The target is an HNH domain-containing protein from Methanobrevibacter sp.

Target sequence: MATINKNRIRPKHVDRICSETFNSATFYNSLAWKRMRDVYYKENPICYECLQHERITPANDIHHLRRFSSGANEEEQWKLFLNMNNLRSLCEACHVGYHIKMKRYGLDYVDAFDGIDLCSDSHSYNILRRIV

Starting minibinder: MEELRREIRLKLRELVGRLFSIYRYAERNGEERISKAAVRIARRYFRLGQALRNARSEEELREILRELRRLLLRAQEIIRRVREEEERRRREQ

Modelled complex:
């Protein structure tokens, strides 16, 4: 199966449209991603964020450190999406926390959480969702 | 070089399995020193994974494999201590 379908909607020069109407399904449904995802999970099974808090927790999700939609054009977006150095394995709670931080502060890049152990206590996780 | 990379990947998977086993035991039993040892090894595991992605020579791969073998031995020693402690607890019951 082809890894990239050129017939999909791909605005070449509109940063505002990319940020407002960006369709990530093309990227996540690609064969290239499915192959990379399967390899990445096997090689990166520990949640990075939990490890920073001295916990060894299974990773369930793959986070893009820099949002690939922030690429200036489709070519740069694919480079960000398939760059293994732009990926990090996280448990579900930490991945949700990273996305809350991205949304709350309008960030295109998140590689850590602010010192709170998202997985040490479910109460802390619920409190964080209300505060952040 | 491909054969070395495959061996390293297989050993990384083995190391991670040992780390989950050790960490789960340590957390269940309040064994803080064992938990911290597992965490230290896990941090080096992450560095070795990154080094593997960036390695460009057989010399770099052999260095990664050498360190990985040391970590596997360390994890095996921890597992042996855990088994000895479990045996001692059984005798005390």

All structures here are models, and the effects on binding are estimates drawn from them, untested by experiment.

The first round puts glutamate in place of the binder's Phe20 and leucine in place of its Val39, and is predicted to weaken binding greatly. In the starting design, Phe20 on helix 1 covers the target's Pro45, Ile46, Ile56 and Pro58, while Val39 on helix 2 meets the target's Glu54 and Ile56. The variant has no reliable bound model, though a charge on that nonpolar patch is a plausible cause. The starting design remains the baseline, the best so far, on which each round builds.

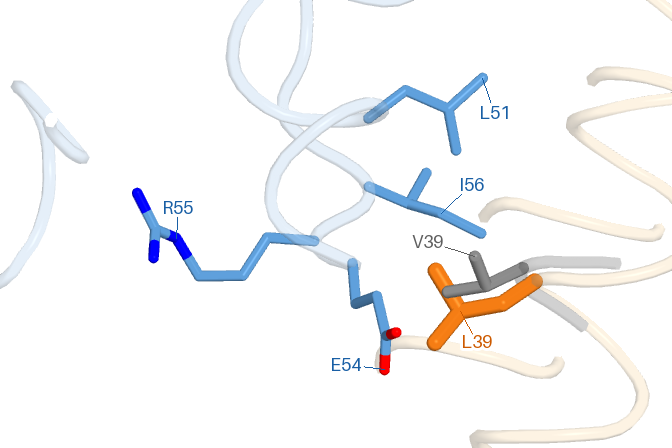
Leucine in place of binder Val39 near target Leu51, Glu54, Arg55 and Ile56, with the old side chain gray, the new one orange and target residues blue. In every panel, a dashed line is a polar contact in that particular model; some don't hold up in repeat predictions, and the text doesn't count them.

With alanine in place of Val16 and glutamate in place of Arg90, the binder's predicted affinity is about the same. Alanine keeps valine's contact with target Pro45 but no longer reaches Ile46, while binder Phe20 adds target Thr57. Position 90, on helix 3, makes no lasting contact either way.

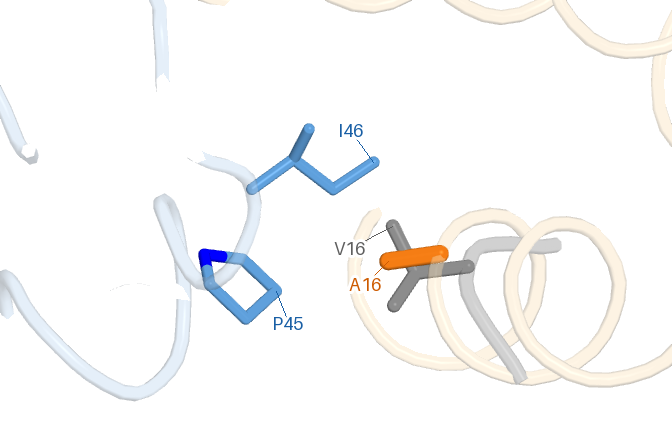
Alanine in place of binder Val16, beside target Pro45 and Ile46.

Isoleucine in place of the binder's Tyr23, with leucine in place of its Arg43, is expected to hurt. Tyrosine lies against target Arg55 and Ile56, but isoleucine reaches only Ile56. Leucine preserves arginine's packing on target Leu51, so the missing ring is the likelier culprit.

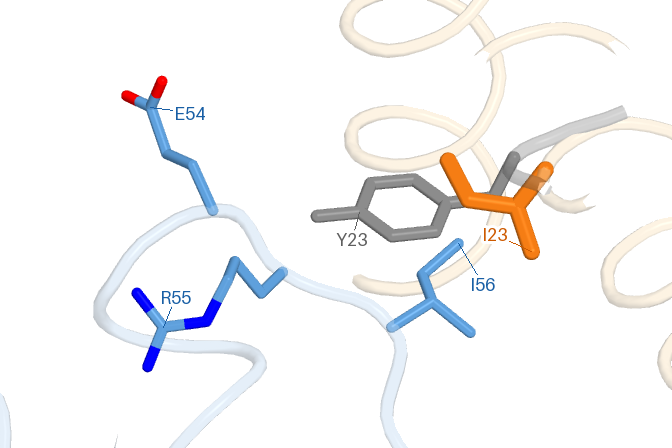
Isoleucine in place of binder Tyr23, near target Glu54, Arg55 and Ile56.

The next variant has aspartate in place of Arg43, leucine in place of Phe46 and valine in place of Arg53, all on helix 2, and is expected to be a much weaker binder. Phenylalanine spans the target's Ile46, Tyr48 and Leu51, whereas leucine retains only Leu51. Aspartate hardly reaches Leu51, and position 53 stays marginal. Thinner cover over this hydrophobic surface probably explains the loss.

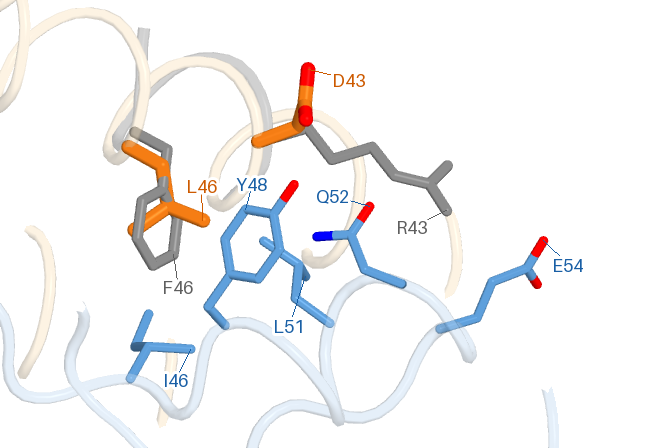
Leucine in place of binder Phe46 and aspartate in place of Arg43, near target Ile46, Tyr48, Leu51 and Glu54.

Isoleucine in place of Leu19 and histidine in place of Tyr23 leave the binder's predicted affinity essentially unchanged. Position 19 only grazes the target either way. Histidine gives up target Arg55 but packs on Ile56 and hydrogen-bonds to its backbone, which may compensate.

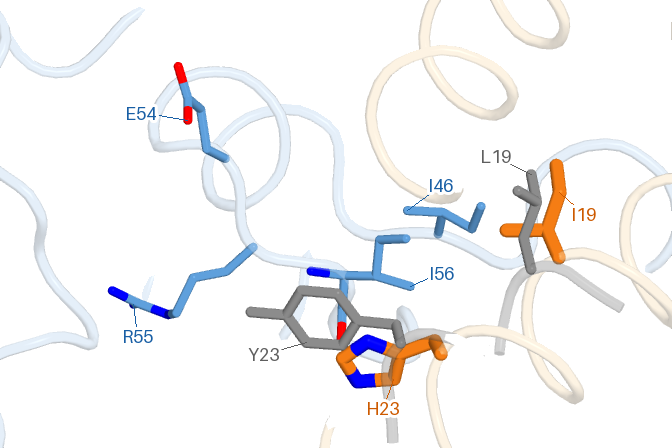
Histidine in place of binder Tyr23 and isoleucine in place of Leu19, near target Ile46, Arg55 and Ile56.

Predicted affinity is far lower when the binder has aspartate in place of Val16, leucine in place of Phe20 and asparagine in place of Lys36. No dependable complex emerges. Lys36 only brushes target Glu54 in the baseline, but the other two cover target Pro45 and Ile46, where burying a carboxylate would probably be costly.

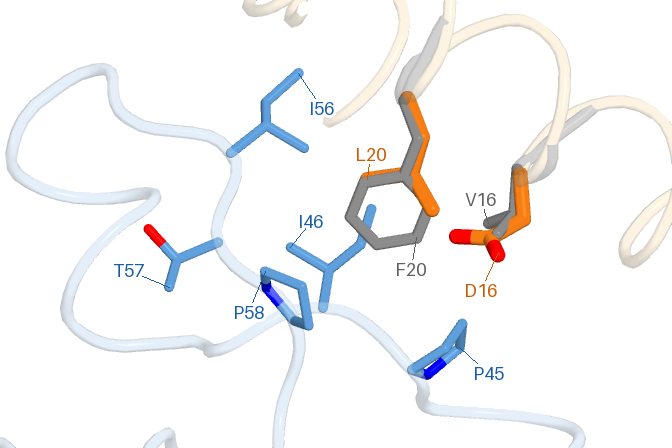
Leucine in place of binder Phe20 and aspartate in place of Val16, overlaid on the baseline pose by target Pro45, Ile46, Ile56 and Pro58.

Tryptophan in place of the binder's Tyr23 and valine in place of its Arg43 are expected to make little difference. The larger ring keeps target Arg55 and Ile56 and adds a hydrogen bond to the Ile56 backbone. Valine still meets target Leu51, suggesting that arginine's hydrocarbon stem matters more here than its charge.

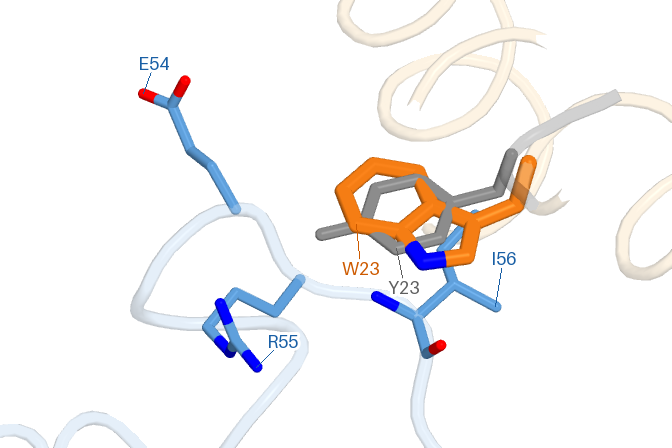
Tryptophan in place of binder Tyr23, near target Glu54, Arg55 and Ile56.

A round with alanine in place of Arg13, leucine in place of Glu27 and leucine in place of Arg43 is predicted to leave binding much as it is. Binder position 13 loses only a glancing touch on target Lys42, position 27 stays clear of the target, and leucine again packs on target Leu51. This supports blaming the earlier loss on isoleucine at binder position 23.

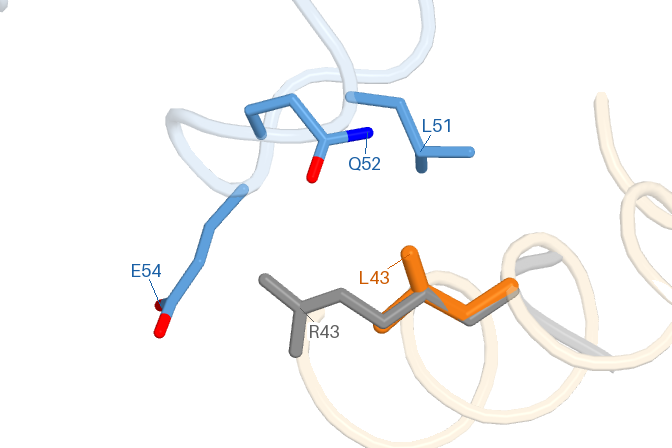
Leucine in place of binder Arg43, near target Leu51, Gln52 and Glu54.

The binder is expected to be weaker with glutamate in place of Arg13 and glycine in place of Ala42. Glutamate, like arginine, merely skims target Lys42. Alanine's methyl group, however, sits against target Leu51 and Ile56, and glycine loses nearly all of that contact. Glycine also tends to destabilize helices, so it is the likelier cause.

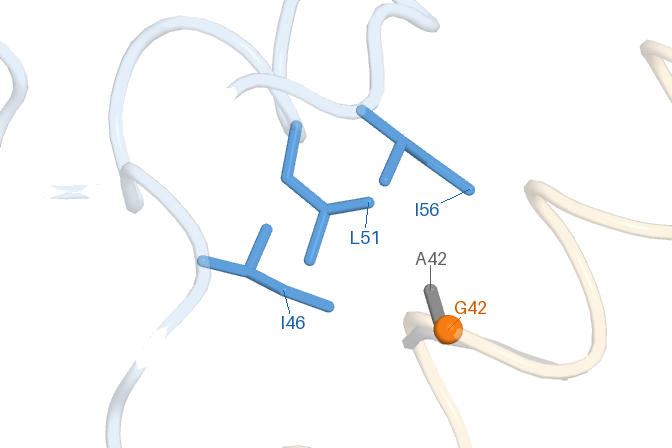
Glycine in place of binder Ala42, near target Ile46, Leu51 and Ile56.

Leucine in place of Arg18, alanine in place of Gly49 and glutamine in place of Arg53 are together predicted to strengthen binding. Where the binder's Arg53 only grazes the target, glutamine packs on target Met84 and hydrogen-bonds to Asn85, which also gains a hydrogen bond from binder Asn54. Ala49 lightly touches target Glu43 and Asn44 and may steady helix 2, while position 18 makes no regular contact. The credit cannot be divided, and all three mutations enter the new baseline.

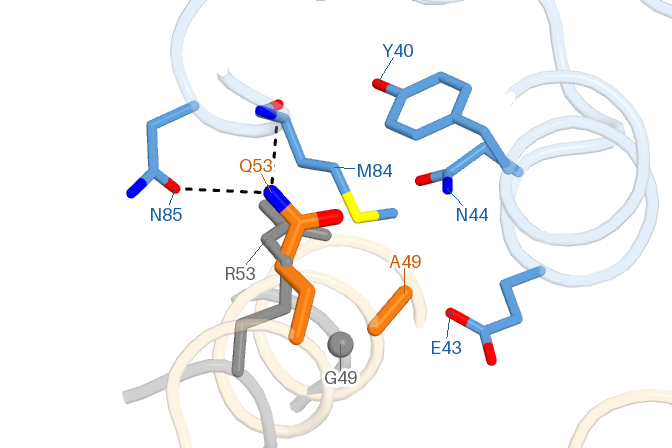
Glutamine in place of binder Arg53 and alanine in place of Gly49, near target Glu43, Asn44, Met84 and Asn85.

Arginine in place of the binder's Tyr23, with phenylalanine in place of its Val39, is expected to hurt badly. Arginine hydrogen-bonds to the backbone of target Ile56 but loses Arg55, whose charge it shares. Phenylalanine trades target Ile56 for Leu51, and binder Ala42 loses its hold on Leu51. Charge repulsion, crowding or both could be responsible.

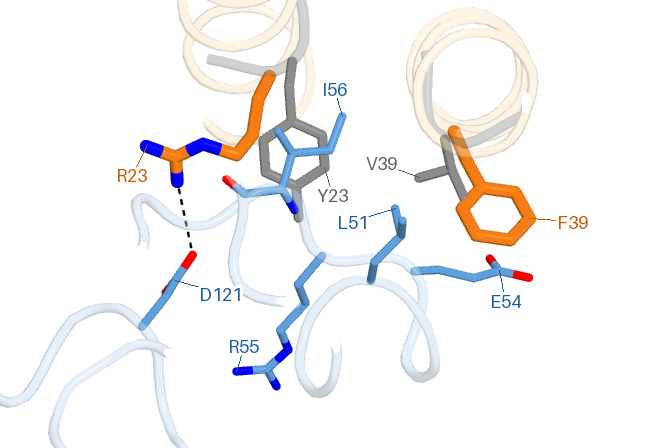
Arginine in place of binder Tyr23 and phenylalanine in place of Val39, near target Leu51, Glu54, Arg55 and Ile56.

With tyrosine in place of Phe20, glutamate in place of Val39 and histidine in place of Phe46, the binder's predicted affinity is far lower. There is no trustworthy bound model to inspect. Each mutation adds polarity to a nonpolar contact, including that of Phe46 with target Tyr48, and the glutamate would face like charge at target Glu54.

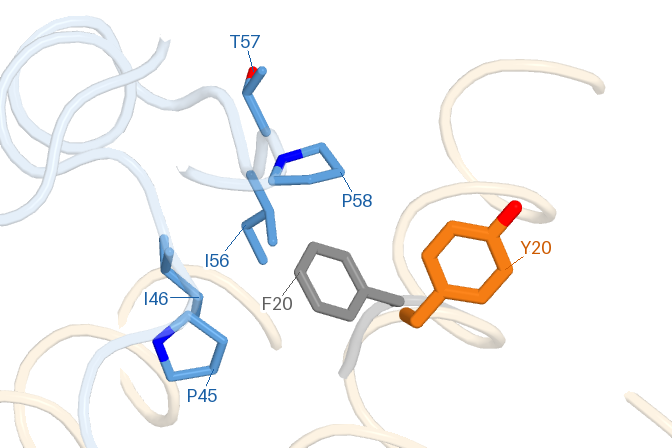
Tyrosine in place of binder Phe20, overlaid on the baseline pose by target Pro45, Ile46, Ile56 and Pro58.

Histidine in place of the binder's Arg9 and phenylalanine in place of its Tyr23 are expected to neither help nor hurt. Histidine swaps the salt bridge to target Glu43 for a hydrogen bond and also packs on Lys42. Phenylalanine keeps target Arg55 and Ile56 and adds Glu54, so tyrosine's hydroxyl seems dispensable.

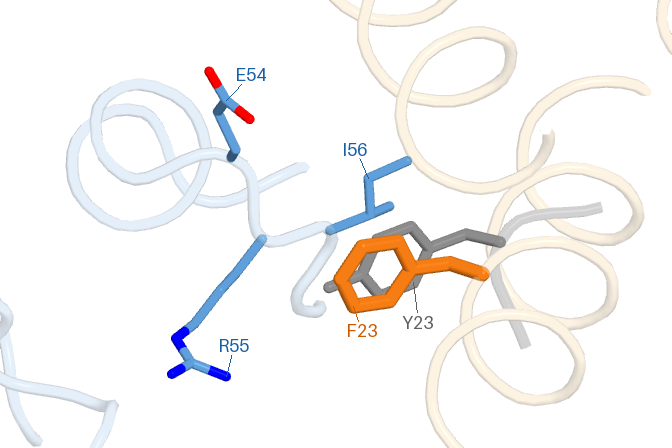
Phenylalanine in place of binder Tyr23, near target Glu54, Arg55 and Ile56.

Leucine in place of the binder's Val39, with arginine in place of its Gln53, is predicted to weaken binding. Leucine meets target Glu54 and Ile56 as valine does. Arginine keeps target Met84, adds Tyr40 and hydrogen-bonds to Asn44 instead of Asn85. The contacts show no obvious deficit, and either mutation could be the cause.

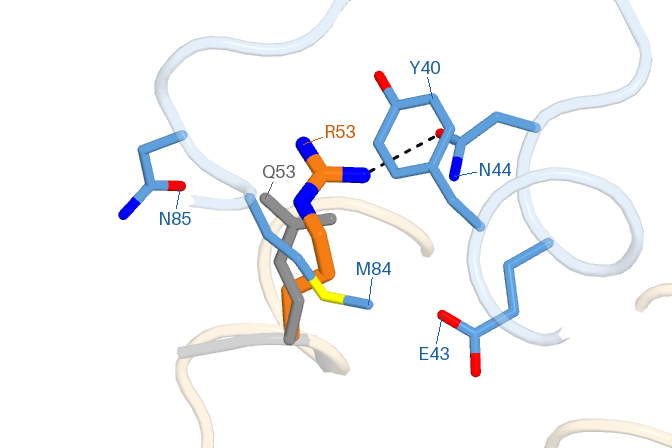
Arginine in place of binder Gln53, near target Tyr40, Asn44, Met84 and Asn85.

Methionine in place of Arg13 and alanine in place of Val16 are expected to give a stronger binder. Arginine has no stable contact in the baseline, whereas methionine packs on target Lys42, presumably helped by lacking a like charge. Alanine again keeps only target Pro45, and binder Arg9, Leu12 and Leu52 gain packing on target Lys42 or Glu43. The alanine brought no predicted gain earlier, which points to methionine or to the combination. Both mutations join the baseline.

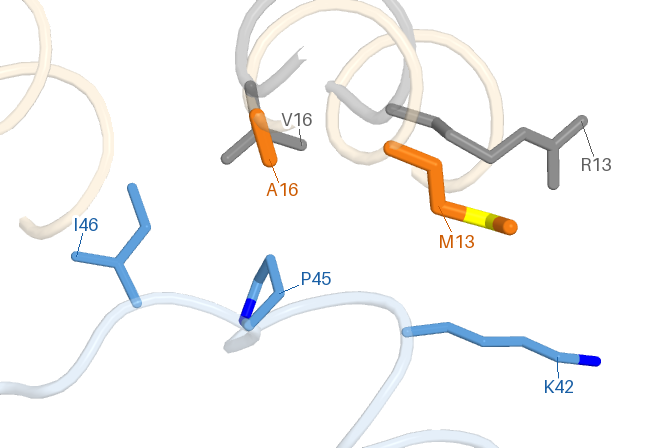
Alanine in place of binder Val16 and methionine in place of Arg13, near target Lys42, Pro45 and Ile46.

Predicted affinity is much lower with histidine in place of the binder's Arg9 and asparagine in place of its Phe20. Histidine again exchanges the salt bridge with target Glu43 for a hydrogen bond, a change tolerated before, and here also loses target Val39. The small, polar asparagine scarcely touches target Ile56 and Pro58 and abandons the rest of that patch, making it the main suspect.

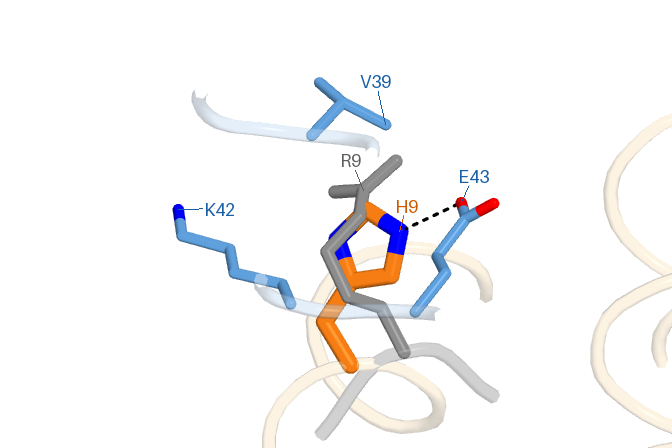
Histidine in place of binder Arg9, near target Val39, Lys42 and Glu43.

Valine in place of Leu52, tryptophan in place of Gln53 and leucine in place of Asn54 leave the binder's predicted affinity about level. Valine loses target Glu43, and the hydrogen bonds to target Asn85 disappear. Tryptophan may make up for this by packing on target Val39 and Met84 and hydrogen-bonding to Glu43.

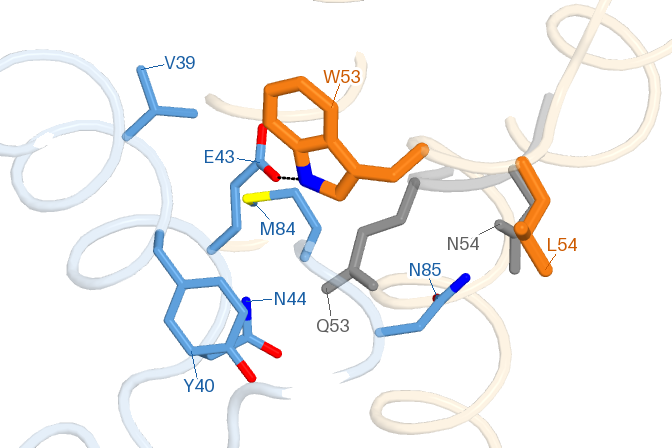
Tryptophan in place of binder Gln53 and leucine in place of Asn54, near target Val39, Glu43, Met84 and Asn85.

Valine in place of the binder's Phe20 and serine in place of its Tyr45 are predicted to have little effect on binding. Valine retains only target Pro58, and serine loses tyrosine's packing on target Pro45 and its hydrogen bond to the Glu43 backbone. Binder Ala16 and Leu19 pick up target Ile46 and Ile56, respectively, but the contacts do not fully explain this tolerance. The baseline stands.

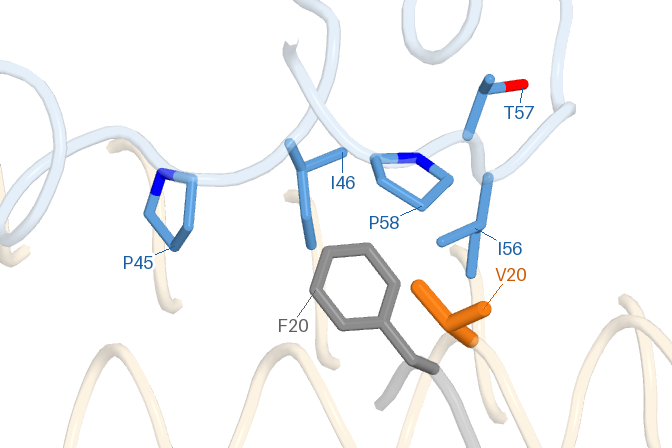
Valine in place of binder Phe20, near target Pro45, Ile46, Ile56 and Pro58.

The best design overall carries Met13, Ala16, Leu18, Ala49 and Gln53. It has a confidently modeled interface and is expected to be a far stronger binder than the starting design.

Final sequence: MEELRREIRLKLMELAGLLFSIYRYAERNGEERISKAAVRIARRYFRLAQALQNARSEEELREILRELRRLLLRAQEIIRRVREEEERRRREQ

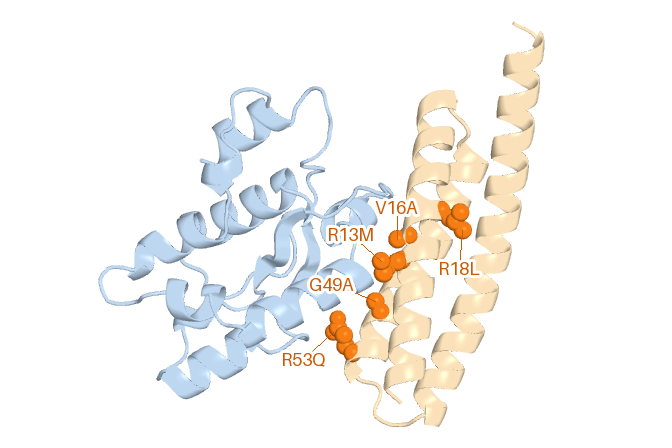
The final complex, with the target pale blue, the binder pale orange and side chains that differ from the start as orange spheres.

The predictions favor nonpolar cover from helices 1 and 2 over the target's Pro45, Ile46, Tyr48, Leu51, Ile56 and Pro58. Binder position 20 suits phenylalanine, though valine is tolerated in one combination, and position 16 suits alanine or valine. Position 23 prefers an aromatic ring against target Ile56. On helix 2, the models favor keeping Val39, Ala42 and Phe46, with arginine, leucine or valine at position 43 to meet target Leu51.

Around this core, they favor arginine or histidine at binder position 9 for target Glu43, methionine at 13 for target Lys42, alanine at 49, and glutamine at 53 for target Met84 and Asn85, where tryptophan is also tolerated. They disfavor acidic or other polar groups at binder positions 16, 20, 39 and 46, aspartate at 43, larger side chains at 39, glycine at 42, and isoleucine or arginine at 23. Each of these was tried alongside other mutations, so the individual preferences remain inferences.